# Mutations in a minibinder designed against an ABM domain

The target is an ABM domain-containing protein from Actinomycetes, and the sequence used here may represent one domain of it.

Target sequence: MSTSQQIRGTARITIHEGRLEEFRRLAARCVEIVRAEEPGTLEYAFYLDADGTHWLVHERYRDSAAGLEHMDNIGALMEELSQVCTMTGEVCGTPSPELRAALEAGGVTVYEPADSAW

The site comprises two helical stretches, a strand and a short loop. It combines nonpolar side chains with glycines, alanines and several acidic residues. The binder, a 74-residue miniprotein, meets it with its first and third helices.

Starting design: SARRLLGILYYVAFFGLPSLDPEVREFLASPLREIVERLERTDDEEERREAAELAYEFIELVAEVQREQRRRRR

Co-folded model of the target and the binder:
Amino acid sequence: MSTSQQIRGTARITIHEGRLEEFRRLAARCVEIVRAEEPGTLEYAFYLDADGTHWLVHERYRDSAAGLEHMDNIGALMEELSQVCTMTGEVCGTPSPELRAALEAGGVTVYEPADSAW
Amino acid sequence: SARRLLGILYYVAFFGLPSLDPEVREFLASPLREIVERLERTDDEEERREAAELAYEFIELVAEVQREQRRRRR
């Protein structure tokens, strides 16, 4: 089991006023892409608050290559997403140099593993 | 590949740069646009390779800028 290579991420999303329905359509497109094309994406789950104004996306990738594949697959949707929401995020793991650079250039903070309990 | 680089660059353009201070964002926006346009249009192998090299260097530059901004804001 290669859990030491896995990359975990959380995206924190704030929906622009009046744009929730459009965001839902874009999110559904992202889910379809992941389901169809990304066997290396182990978790891709959307959660929302009571108003649907703030969303979380929990992401888990088998390894850094899977994370890069995800960025490749959804990159074309970034412009449309930027029109309907703001997004921040954090990543936990030890990404490859290429993935780390991409994440950091995108404003994502990378946290290295430390201690854990079962 | 050129498609992977474009994906990363779109993410940088639409979520990365907007998280930077406006002055820094403006400085980086024009080079980013130029690199993206070159990658989207080129049919020439040598030109594509050159644009890809610039893209990798640019991504590293922006990553460093983001780290520096985070450090200053703490």

All structures and changes in binding described here come from a computational model that evaluates predicted interfaces, and none is measured. Each mutant is built on and compared with the baseline, the best design up to that point. Mutations always refer to the binder.

## R3F, A63V and R67H

With R3F, A63V and R67H, predicted affinity is far lower than for the starting design. Salt bridges to target D72 and E104 disappear: F3 only rests against D72, and H67 holds E104 by a hydrogen bond. V63 touches target A101, E104 and A105, as the alanine does. Removing two positive charges beside acidic residues is a plausible cause, although the three mutations cannot be separated.

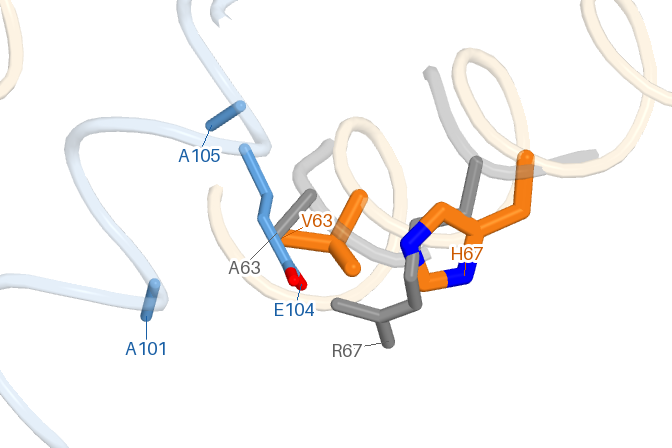
Close-up of A63V and R67H near target A101, E104 and A105, with old side chains gray, new ones orange and target residues blue. Only one of the repeated predictions is pictured each time, with dashes for its possible hydrogen bonds; the text counts only contacts that most of the models share.

## Y11F

The Y11F mutant ranks better and becomes the baseline. In the first helix, either ring lies against target M71, M78, G106 and V108, and binder R4 actually loses a backbone hydrogen bond to target D72. The gain probably comes from removing the hydroxyl, which is costly to bury in nonpolar surroundings without a partner.

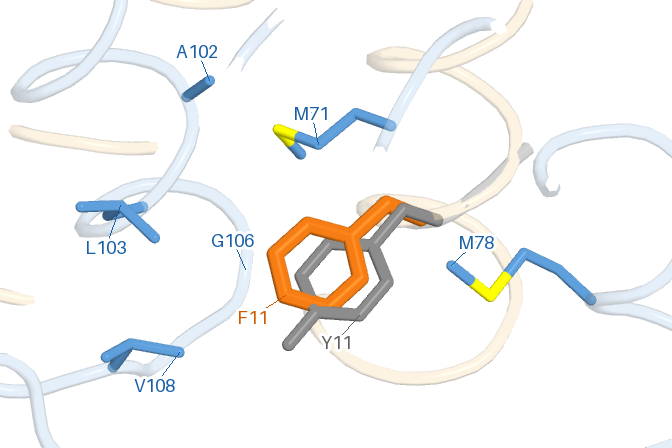
Close-up of Y11F with target M71, M78, A102, L103, G106 and V108.

## Y10R, V12I and F15L

Combining Y10R, V12I and F15L gives higher predicted affinity, and all three are carried into the new baseline. Y10 packs against target G75 and M78, whereas R10 lies along G75 and A76 and forms a salt bridge with E79. I12 keeps the valine's contact with target A105. L15 leaves target M78, L81 and S82, keeps M87 and reaches T88. Binder R3 also gains a hydrogen bond to target N73, and R4 a salt bridge to target D72. Better charge pairing may contribute, but no single mutation can take the credit.

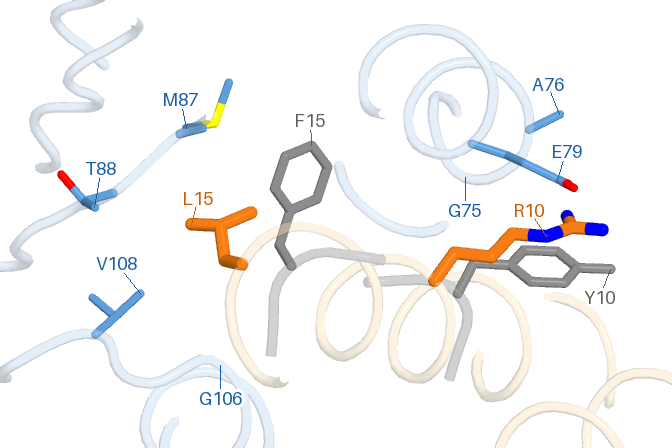
Close-up of F15L and Y10R with target G75, A76, E79, M87, T88, G106 and V108.

## L17F, E50R and V62A

The mutant carrying L17F, E50R and V62A is far inferior by the score. Positions 17 and 50 have no stable contact with the target before or after, and A62 still meets target A105. The losses are distant: binder R3 gives up its hydrogen bond to target N73, and R4 its salt bridges to target D72 and E98. This suggests a shift in how the binder sits.

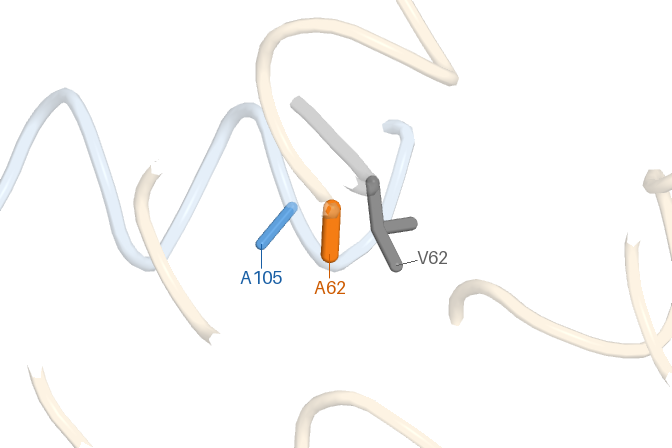
Close-up of V62A with target A105.

## A13G, F27E and V65I

A13G, F27E and V65I together leave predicted affinity essentially unchanged, so the baseline stands. These positions, one in each helix, make no lasting contact with the target in either form.

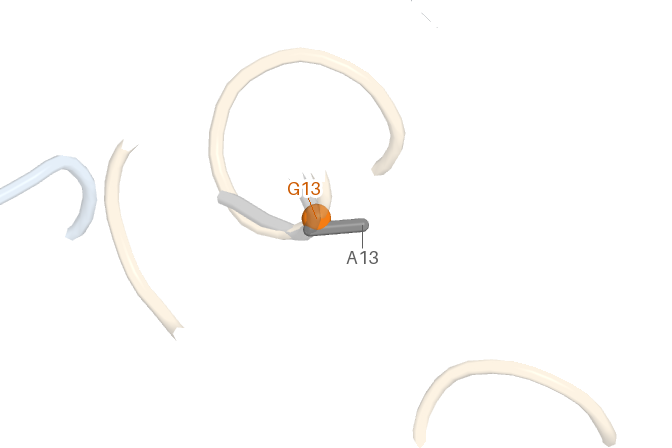
Close-up of A13G, with no target residue near enough to draw.

## F14S, L15V and I59M

With F14S, L15V and I59M, the design ranks worse. The baseline's F14 spans target M78, L81, S82, C85 and M87, while serine packs only against M78 and hydrogen-bonds to the backbone of M78 and E79. V15 merely grazes the surface where leucine engages target M87 and T88. M59 preserves the contact with target A101, but binder G16 loses its backbone hydrogen bond to target G106. The smaller side chains probably leave the hydrophobic patch underfilled.

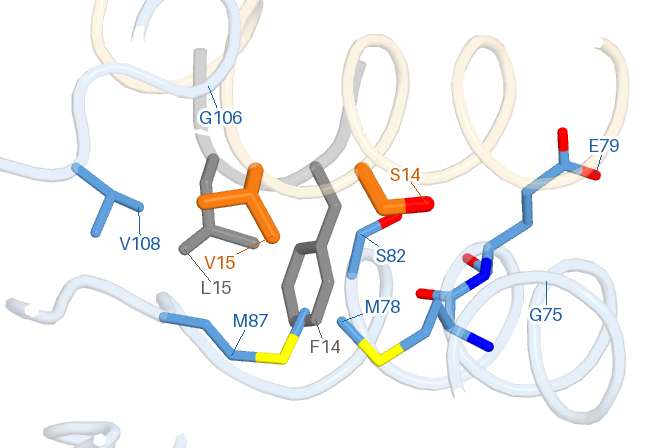
Close-up of F14S and L15V with target G75, M78, E79, S82, M87, G106 and V108.

## L17F, E50R and R73A

Predicted affinity is lower for L17F, E50R and R73A. None of these positions holds a contact with the target, before or after, so the contacts do not explain the decline. L17F and E50R now appear in two inferior mutants, and one or both may disturb the binder itself.

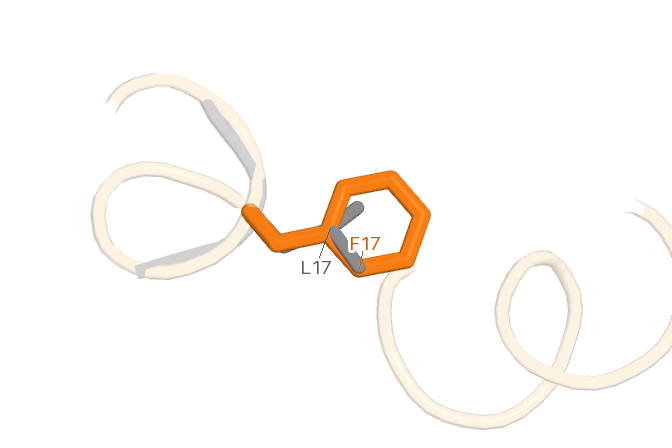
Close-up of L17F, with no target residue in drawing range.

## V62A

On its own, V62A ranks level with the baseline and is not retained. Alanine in this third-helix position still touches target A105, although binder Q66 loses its hydrogen bond to that residue's backbone. The earlier large drop therefore seems to require L17F, E50R or both.

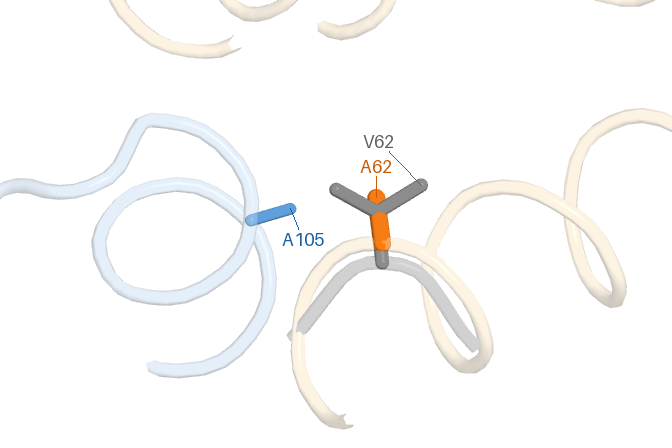
Close-up of V62A beside target A105.

## L15F, S19D and E60K

The combination of L15F, S19D and E60K is inferior by the score. F15 recovers target M78, L81 and S82 and keeps M87, but gives up T88. Old and new residues at positions 19 and 60 only brush the target. Binder R4 loses its salt bridge to target D72, and F11 its contact with target A102. A second ring may crowd the patch that F14 already covers, though its effect is not isolated.

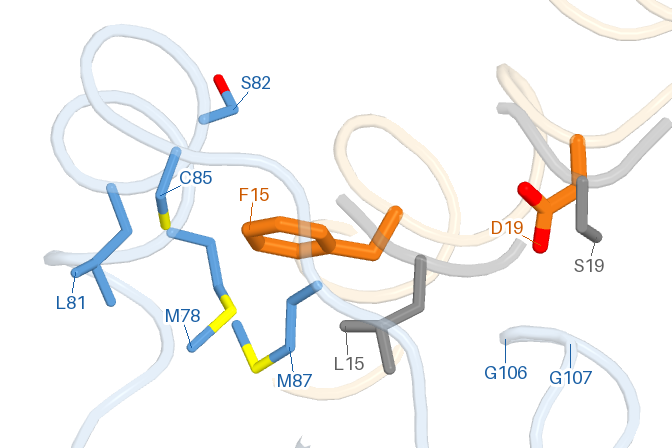
Close-up of L15F and S19D with target M78, L81, S82, C85, M87, G106 and G107.

## A2V

A2V makes no appreciable difference to predicted affinity and is set aside. At the beginning of the first helix, neither alanine nor valine engages the target consistently.

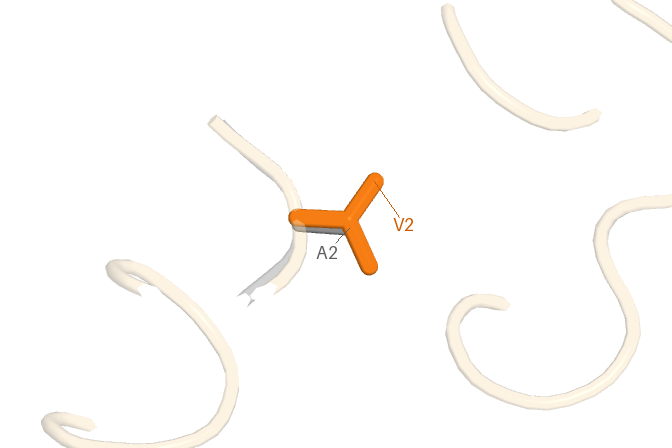
Close-up of A2V, with no target residue close enough to show.

## S30A

The S30A mutant ties with the baseline, which stays in place. This second-helix position lies outside the interface, so losing the hydroxyl removes no stable bond to the target.

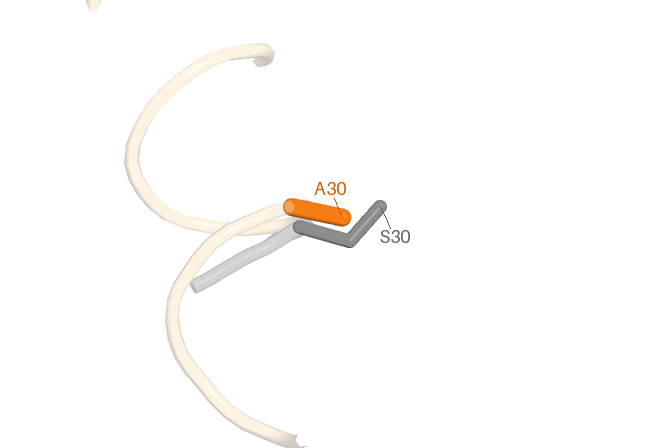
Close-up of S30A, with no target residue near enough to appear.

## R3Y, I12N and A63H

R3Y, I12N and A63H together rank far worse. The mutant cannot be placed on the target with confidence, so its contacts are unknown. In the baseline, R3 meets target D72 and N73, I12 rests on target A105, and A63 lies against target E104 and A105. Lost charge, a polar amide at a nonpolar contact and added bulk between helices could each contribute.

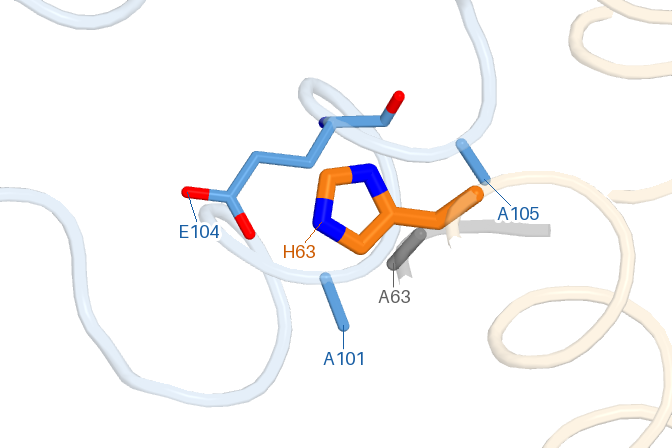
Close-up of A63H with target A101, E104 and A105.

## F11Y

Reverting to tyrosine with F11Y lowers predicted affinity. In this baseline, F11 contacts target M71, M78, A102, L103, G106 and V108, whereas Y11 meets only M71, G75 and M78. The neighboring binder F14 also loses target L81, C85 and M87. The hydroxyl appears to keep the ring from settling into the nonpolar pocket, in agreement with the Y11F result.

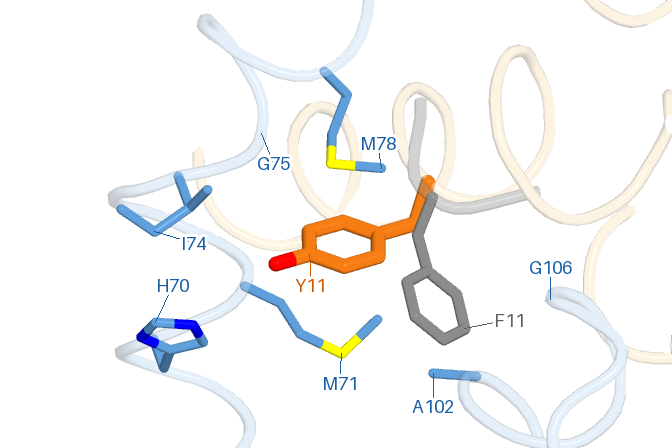
Close-up of F11Y with target H70, M71, I74, G75, M78, A102 and G106.

## F14L, G16S and I59F

For F14L, G16S and I59F, predicted affinity is much lower, and the model finds no reliable binding arrangement. The mutations shrink the side chain covering target M78 and M87, replace the glycine whose backbone bonds to target G106, and add bulk opposite target A101. Any of these might spoil the fit.

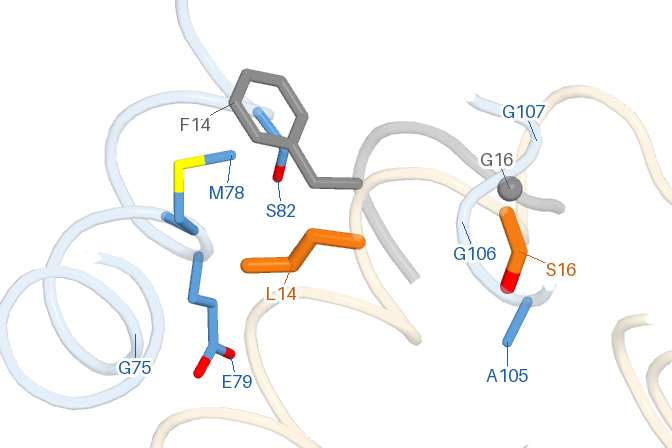
Close-up of F14L and G16S with target G75, M78, E79, S82, A105, G106 and G107.

## F27E

F27E alone is about equal by the score and is not adopted. Neither residue at this second-helix position contacts the target steadily, consistent with the neutral triple mutant containing the same mutation.

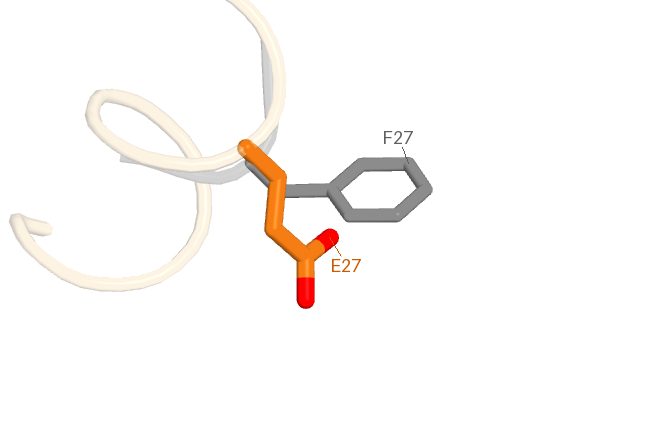
Close-up of F27E, with no target residue close enough to draw.

## R3K

The ranking hardly moves with R3K, and the baseline keeps arginine. Lysine still lies against target D72 but lacks the hydrogen bond to N73. That bond seems dispensable, at least while the positive charge remains.

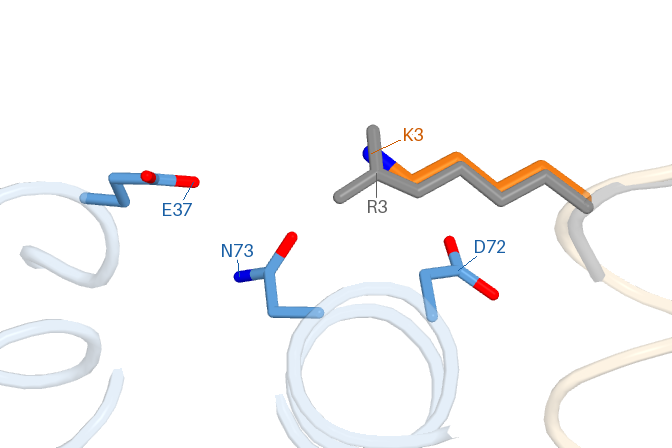
Close-up of R3K with target E37, D72 and N73.

## I12Y

I12Y ranks far worse. Tyrosine meets target A105 just as isoleucine does, but binder R3 loses its hydrogen bond to target N73, and R4 its salt bridges to target D72 and E98. The large ring probably has too little room against the target helix and displaces the binder's first helix.

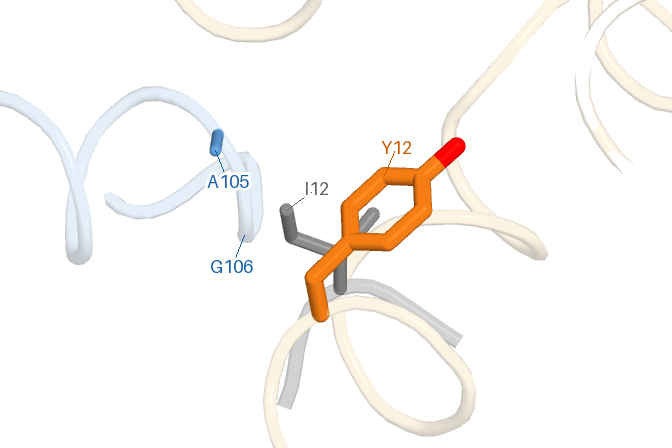
Close-up of I12Y with target A105 and G106.

## R3K, F11Y and F14M

The mutant with R3K, F11Y and F14M is inferior by the score. K3 again lacks the bond to target N73, and Y11 retains only target M71 and M78. M14 covers most of the phenylalanine's patch but misses target C85. Since R3K is neutral alone and F11Y unfavorable, the tyrosine may suffice to explain the result, leaving the effect of methionine unresolved.

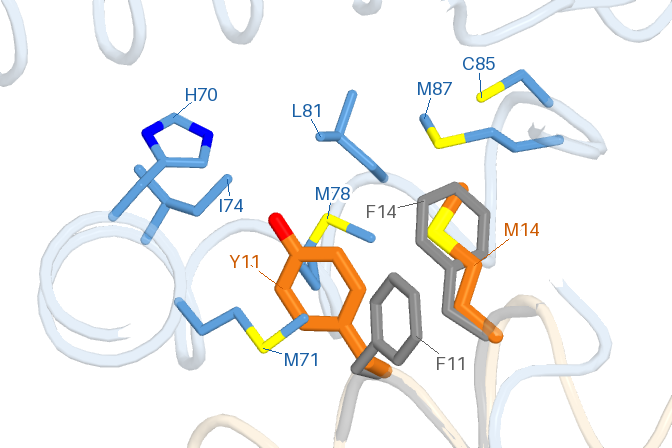
Close-up of F14M and F11Y with target H70, M71, I74, M78, L81, C85 and M87.

## What the target wants from a binder

The best design overall carries Y10R, Y11F, V12I and F15L. It ranks better than the starting design, and its interface is predicted with confidence.

Final design: SARRLLGILRFIAFLGLPSLDPEVREFLASPLREIVERLERTDDEEERREAAELAYEFIELVAEVQREQRRRRR

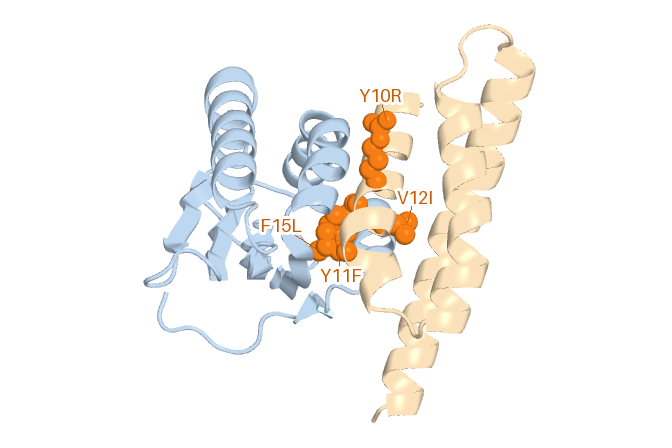
The whole final complex, with the target pale blue, the binder pale orange and side chains that differ from the start as orange spheres.

The predictions favor a hydrophobic center on the binder's first helix. The clearest preference is for phenylalanine over tyrosine at position 11, among target M71, M78, L103 and V108. Position 12 suits a compact aliphatic residue, valine or isoleucine, against target A105. F14 and L15 cover the patch from target M78 to T88, and G16 pairs its backbone with target G106, although these three positions are varied only in combination.

Around this center, the favored designs set positive charges against acidic residues: binder R4 with target D72 and E98, R10 with target E79, and R67 with target E104. Position 3 accepts arginine or lysine. On the third helix, binder I59, V62, A63 and Q66 lie along the target from A101 to G107, with alanine tolerated at 62.

The predictions argue most directly against tyrosine at position 11 or 12. More tentatively, they disfavor smaller side chains at 14, loss of charge at 3 and 67, extra bulk at 59 and 63, and the pairing of L17F with E50R. Mutations tested away from the interface bring no predicted gain.